Client: The target is a THAP4-like heme-binding beta-barrel domain-containing protein from flowering plants (Mesangiospermae). Where does the binder sit?

Consultant: It lies across the barrel's strands and a few adjoining loop residues. All structures and outcomes here are computed rather than measured.

Client: Here is the target sequence: MRKESNRRSDQQKKSPGIETETPKKMEGGGAPAPAAPPPAPHPAVAPLAFLLGKWRGEGEGSFPTISPFRYGEELVFSHHPSKPVISYTQRTWKPASGEPMHAESGYWRPRPDGSVEVVISQSTGLAEVQKGSFDAEKKTLTLQSELVGNASKVKQITRAFQLVDGELSYVVQMATITTSLQPHLKALLKKI

And here is the starting minibinder, 64 residues long: SEDDMNEAELRAAFWKAFREFAALAREFRRIMASPNGGKPSPDFEAKFERAFEKVLRLGYKLMQ

Modelled complex:
Amino acid sequence: MRKESNRRSDQQKKSPGIETETPKKMEGGGAPAPAAPPPAPHPAVAPLAFLLGKWRGEGEGSFPTISPFRYGEELVFSHHPSKPVISYTQRTWKPASGEPMHAESGYWRPRPDGSVEVVISQSTGLAEVQKGSFDAEKKTLTLQSELVGNASKVKQITRAFQLVDGELSYVVQMATITTSLQPHLKALLKKI
Amino acid sequence: SEDDMNEAELRAAFWKAFREFAALAREFRRIMASPNGGKPSPDFEAKFERAFEKVLRLGYKLMQ
Repeated sequence: MRKESNRRSDQQKKSPGIETETPKKMEGGGAPAPAAPPPAPHPAVAPLAFLLGKWRGEGEGSFPTISPFRYGEELVFSHHPSKPVISYTQRTWKPASGEPMHAESGYWRPRPDGSVEVVISQSTGLAEVQKGSFDAEKKTLTLQSELVGNASKVKQITRAFQLVDGELSYVVQMATITTSLQPHLKALLKKI
Repeated sequence: SEDDMNEAELRAAFWKAFREFAALAREFRRIMASPNGGKPSPDFEAKFERAFEKVLRLGYKLMQ
């Protein structure tokens, strides 16, 4: 008469976290089956598909008022195949210690005419609207700032990217209220 | 010379300079990754900086 009230379940000794599934590679008696191809990118994004993925490497920075420095960097470009937009994140760190330095995120919106619009929010509080163009066959693009917000001294930022022998390289120039456009950053990144 | 280039020639020169700069950036990475603490020679550093400056100079001319 009293069994419904208490079942502990008890399966006790098994909890999901304790029975962790071991990662398992396929090990058949022959070659593994081919993986299904990823979905095609959105048509607006397809010309910039060479950017999609995760990139890691190192860069160098300077400016007339700043001692030269080096940084580790990761860029991530991602998208949902149904949307005409690329999500962009960036973070940097001190190469020796791994201490975080700078981060930014935003969205890249390519258009069929070979133009691109980018909005970026930097961890420093700086915000920017960039416009530019790309060449999908040469795997190149340039950006110039149309608007730089939340900045007392920074007036212009430009960026140029090229995929060279499977690696992503970029250069950045910066202008301030007292300094014309000058070299600021350069980097080389591998796809990971 | 760069001052006599039309826009198409200048654009081609810019991206060629960019490829040369990227090749030097790859070599710099190989030097710095040496297990015994490699460092670039002063001559290499000067060459790398000149390549970087050339990219930026040509890029500036393209924006005008």

What does F18V in the binder's first helix do?

Consultant: That candidate ranks lower than the start. F18 lies against target A160, F161, Q162, S169, Y170 and V171, whereas the valine version cannot be placed reliably. Valine is probably too short to cover this patch.

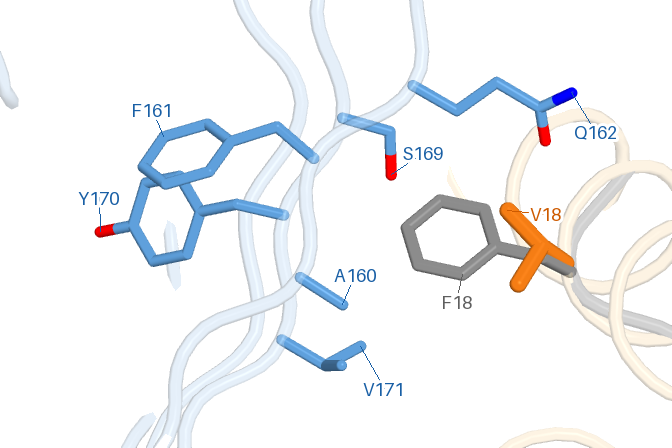
F18V overlaid on the earlier pose, with the old side chain gray, the new one orange and target residues, including A160, F161 and V171, blue. Here and below, any dashes link polar atoms that lie close in one sampled model; the discussion ignores those that don't recur across predictions.

Client: And F28Y, further along that helix?

Consultant: It is a poorer predicted binder than the start. F28 only grazes target R70, and the tyrosine candidate has no dependable pose. That marginal contact does not explain the loss.

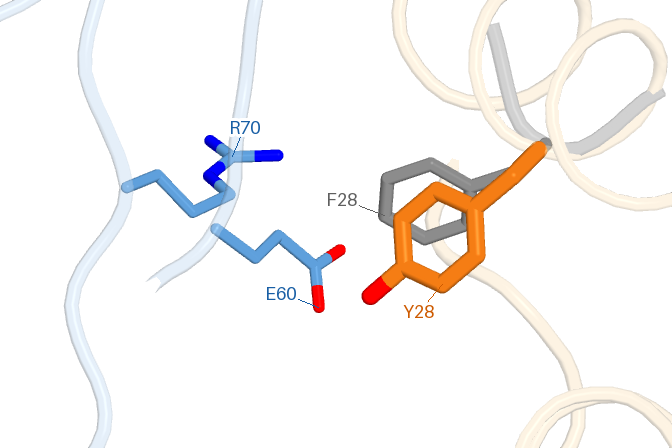
F28Y on the earlier pose, beside target E60 and R70.

Client: How does F52L in the second helix fare?

Consultant: It is predicted to weaken binding. F52 rests on target V171, P183 and K186, and with leucine the placement becomes uncertain. Leucine is hydrophobic too, but may lack the breadth to span them.

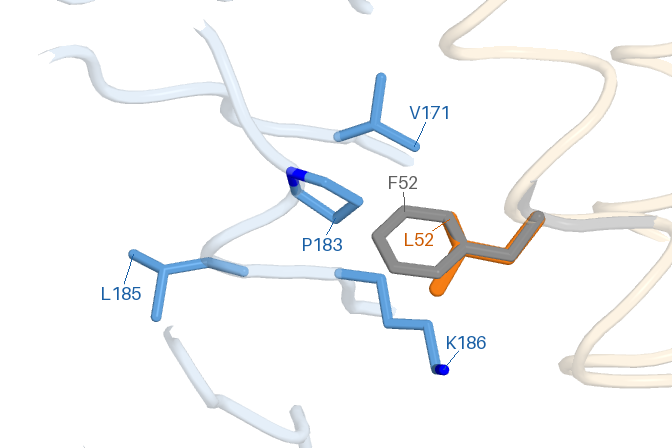
F52L on the earlier pose, with target V171, P183, L185 and K186.

Client: What about F52M?

Consultant: This ranks below the start as well, with no trustworthy pose. Methionine is long and flexible, so I infer that the surface around target V171 and P183 prefers a flat, rigid ring.

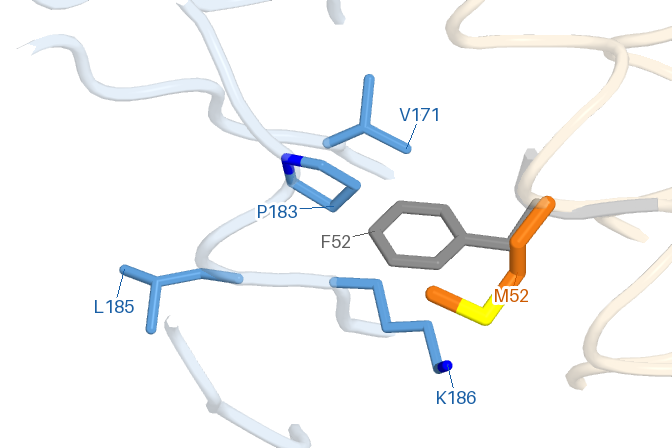
F52M superimposed on the earlier pose, near target V171, P183 and K186.

Client: Suppose F18L and Y60F come together?

Consultant: The pair makes a poorer predicted binder. In the start, F18 covers the patch around target F161, while Y60 in the second helix just brushes target L181. The new contacts are uncertain. Losing the F18 ring seems the likelier cause, but neither replacement is isolated.

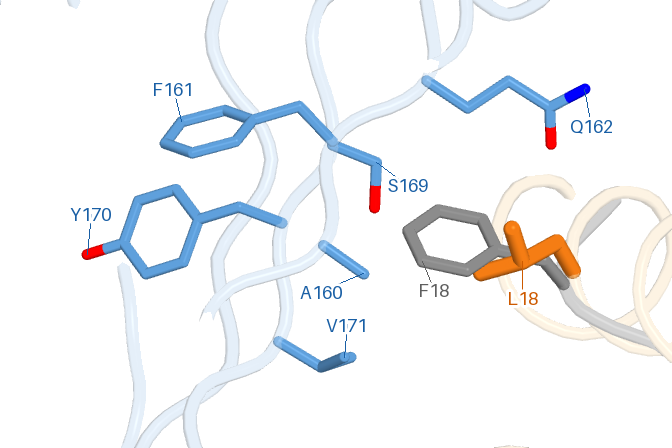
F18L on the earlier pose, against target A160, F161, Q162 and V171.

Client: And W15G with F18N, both in the first helix?

Consultant: That candidate ranks lower. W15 lies on target T140, L141, T142, F161 and Q162, beside the F18 patch, and no reliable pose emerges without the two rings. Lost packing or glycine loosening the helix could each contribute.

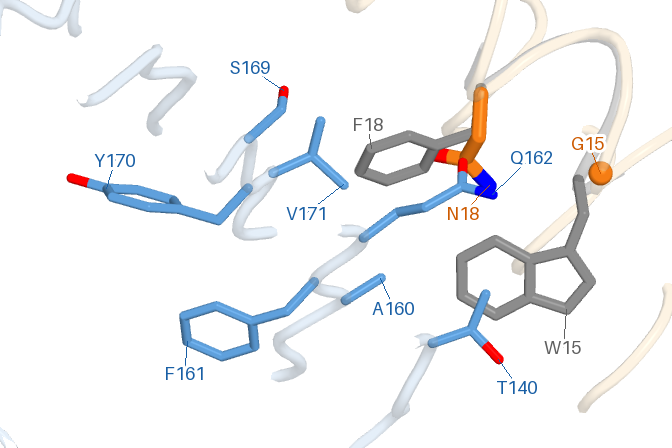
W15G and F18N on the earlier pose, with target T140, F161, Q162 and V171.

Client: What happens with R29G?

Consultant: Predicted binding weakens, so the start remains the running best. R29, in the first helix, forms a salt bridge with target E167, though it also touches the like-charged K190. Glycine leaves the placement unresolved, perhaps because it removes the bridge and makes the helix more flexible.

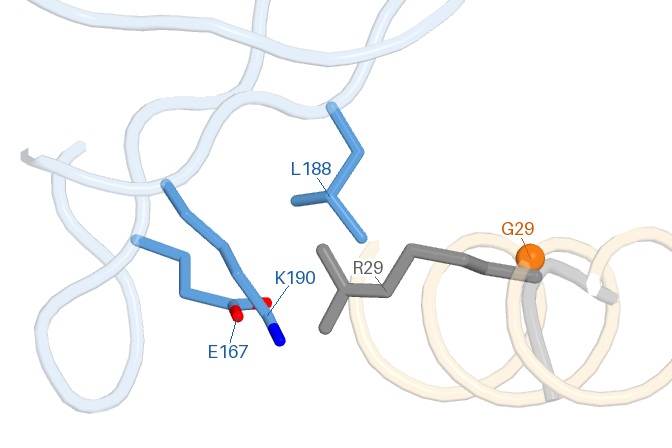
R29G on the earlier pose, near target E167, L188 and K190.

Client: What does F48Y in the second helix do?

Consultant: It is a far better predicted binder and becomes the running best. The ring still lies against target K186, and tyrosine also touches and hydrogen-bonds to target E60. Its hydroxyl suits a carboxylate, which plausibly explains the gain. Elsewhere, binder R19 gains a backbone hydrogen bond to target Q162, while binder F21 leaves target V171 and binder E49 loses its salt bridge to K186.

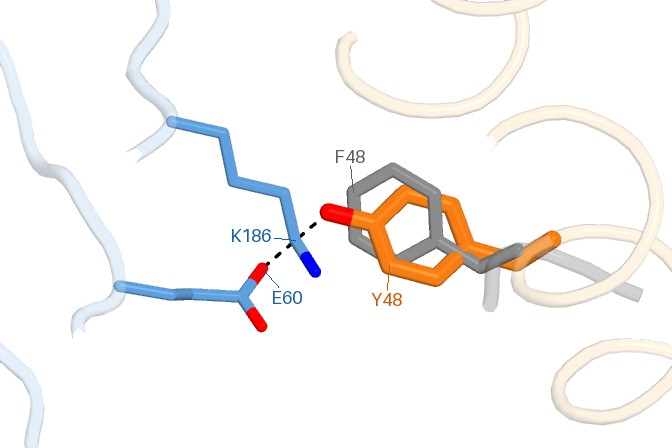
F48Y beside target E60 and K186.

Client: With Y48 carried forward, how does L56P fare?

Consultant: It ranks far below the running best. L56 contacts target Q173 and P183, and the proline candidate has no clear placement. Proline lacks the backbone hydrogen that helical bonding needs, so it probably distorts the second helix.

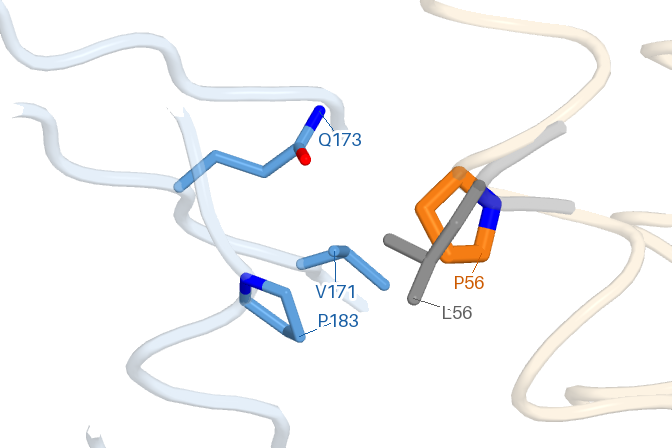
L56P on the earlier pose, with target V171, Q173 and P183.

Client: And F18S?

Consultant: It is predicted to weaken binding greatly. The ring's broad contact around target F161 and V171 gives way to an uncertain pose. Small, polar serine presumably leaves that surface uncovered.

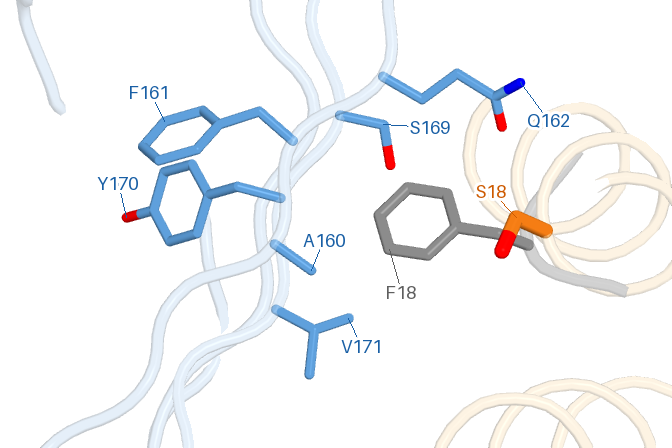
F18S on the earlier pose, facing target A160, F161, S169 and V171.

Client: What about R26V in the first helix?

Consultant: That is a much poorer predicted binder. R26 forms salt bridges with target D165 and E167 and hydrogen-bonds to the backbone of target V164. Valine's side chain can do neither, which may be why no convincing pose appears.

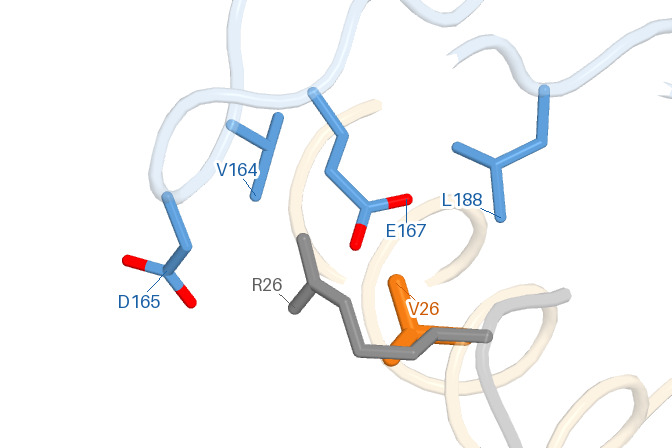
R26V with target V164, D165, E167 and L188.

Client: How does F52Q compare?

Consultant: It ranks far lower, and its placement is unreliable. A polar amide replaces the ring on target V171, P183 and K186. Together with leucine and methionine, this suggests that aromatic shape matters here.

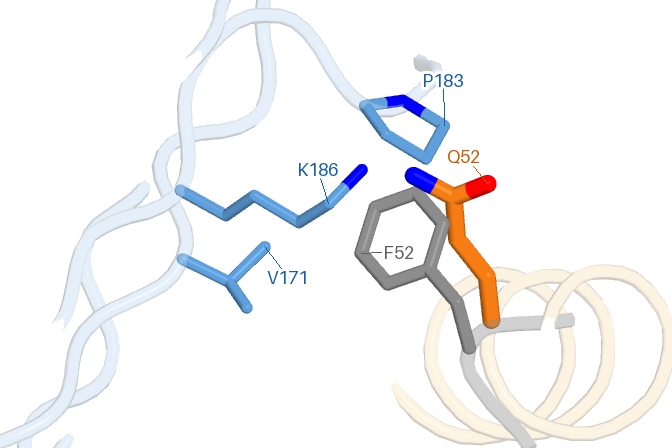
F52Q near target V171, P183 and K186.

Client: What do F28R and Y48H do together?

Consultant: They are predicted to strengthen binding, and both enter the running best. F28 hardly reaches target E60, but R28 makes a salt bridge with it, despite the positive target R70 nearby. H48 gives up tyrosine's hydrogen bond to E60 and only skims target K186. Binder R29 gains contact with target L188, and binder R26 loses its bond to the V164 backbone. Arginine may be taking over as E60's partner, though neither replacement can be credited alone.

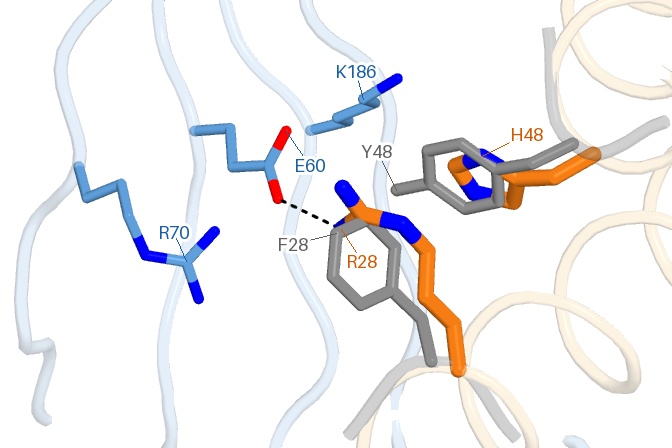
F28R and Y48H with target E60, R70 and K186.

Client: From there, what about F18E?

Consultant: The candidate ranks far lower. It loses the ring covering target A160, F161 and their neighbours, and cannot be positioned with confidence. Burying a charge there is probably costly, on top of the lost packing.

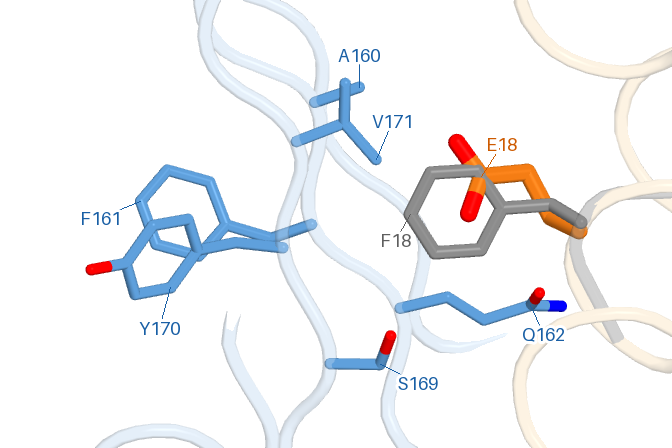
F18E on the earlier pose, against target A160, F161, Y170 and V171.

Client: And R26Q?

Consultant: It is a poorer predicted binder. Glutamine keeps the contact with target L188 and adds a hydrogen bond to the backbone of target V164, but loses the salt bridge to E167. As with valine, the missing positive charge seems important.

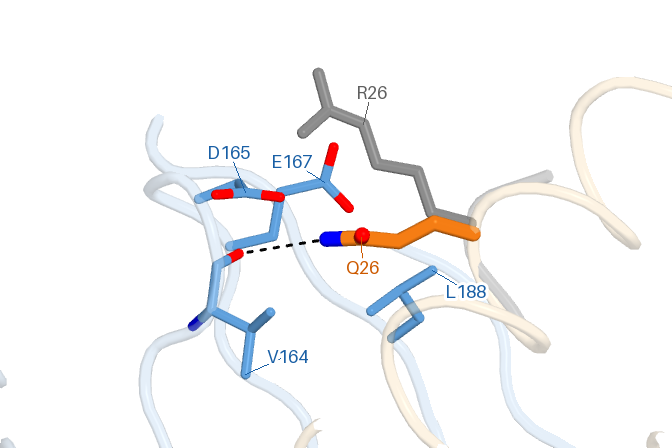
R26Q beside target V164, D165, E167 and L188.

Client: What does W15H do?

Consultant: It ranks higher and becomes the running best. Tryptophan lies on target T140, L141, T142, F161 and Q162, whereas histidine touches D135, K138 and T140 and hydrogen-bonds to T140. A smaller, polar ring may suit these polar neighbours. Binder F14, F21 and H48 also gain packing on target T142, V171 and K186, respectively, while binder F18, R19 and M63 lose it on target Y170, Q162 and L181. The benefit may therefore extend beyond the new bond.

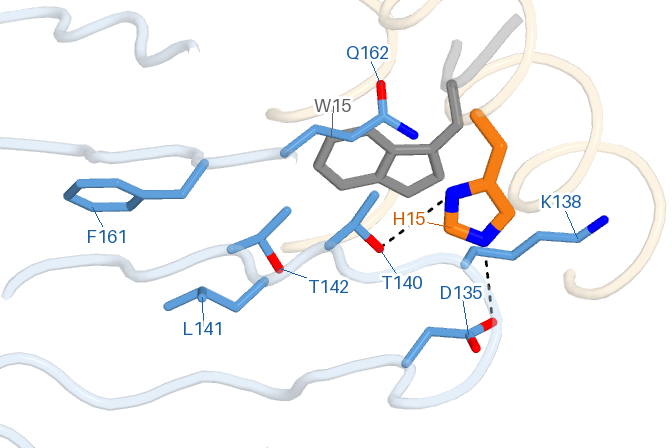
W15H among target D135, K138, T140, T142 and F161.

Client: Which design ranks highest overall?

Consultant: This last candidate, a far better predicted binder than the start, with a confidently modelled interface. Relative to the start it carries W15H, F28R and F48H.

Its sequence is: SEDDMNEAELRAAFHKAFREFAALARERRRIMASPNGGKPSPDFEAKHERAFEKVLRLGYKLMQ

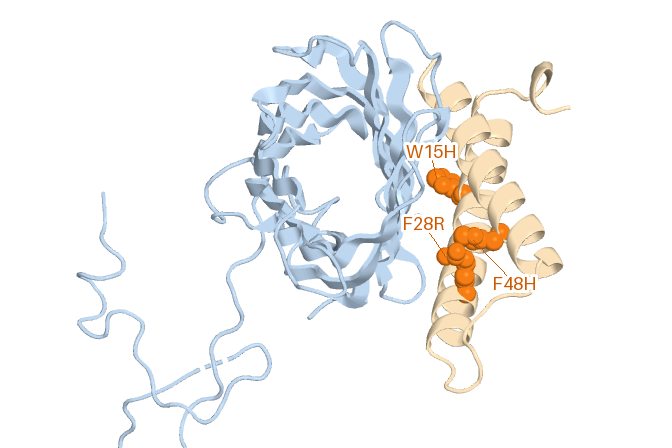
The final complex, with the target pale blue, the binder pale orange and side chains that differ from the start as orange spheres.

Client: So what does this target want from a binder?

Consultant: The predictions favor an aromatic centre, with binder F18 over target A160, F161 and V171, and binder F52 over target V171, P183 and K186. Binder F21, V55 and L56 add hydrophobic packing around V171.

Around that centre they favor matched polar groups: arginines at binder positions 26 and 29 facing target E167, and histidine at 15 bonding to target T140. Target E60 appears to reward a partner, either binder Y48 or, ranking higher, binder R28 combined with H48.

They disfavor non-aromatic replacements at binder positions 18 and 52, even hydrophobic ones, as well as removing the arginine at 26 or 29, tyrosine at 28 and proline at 56 within the helix.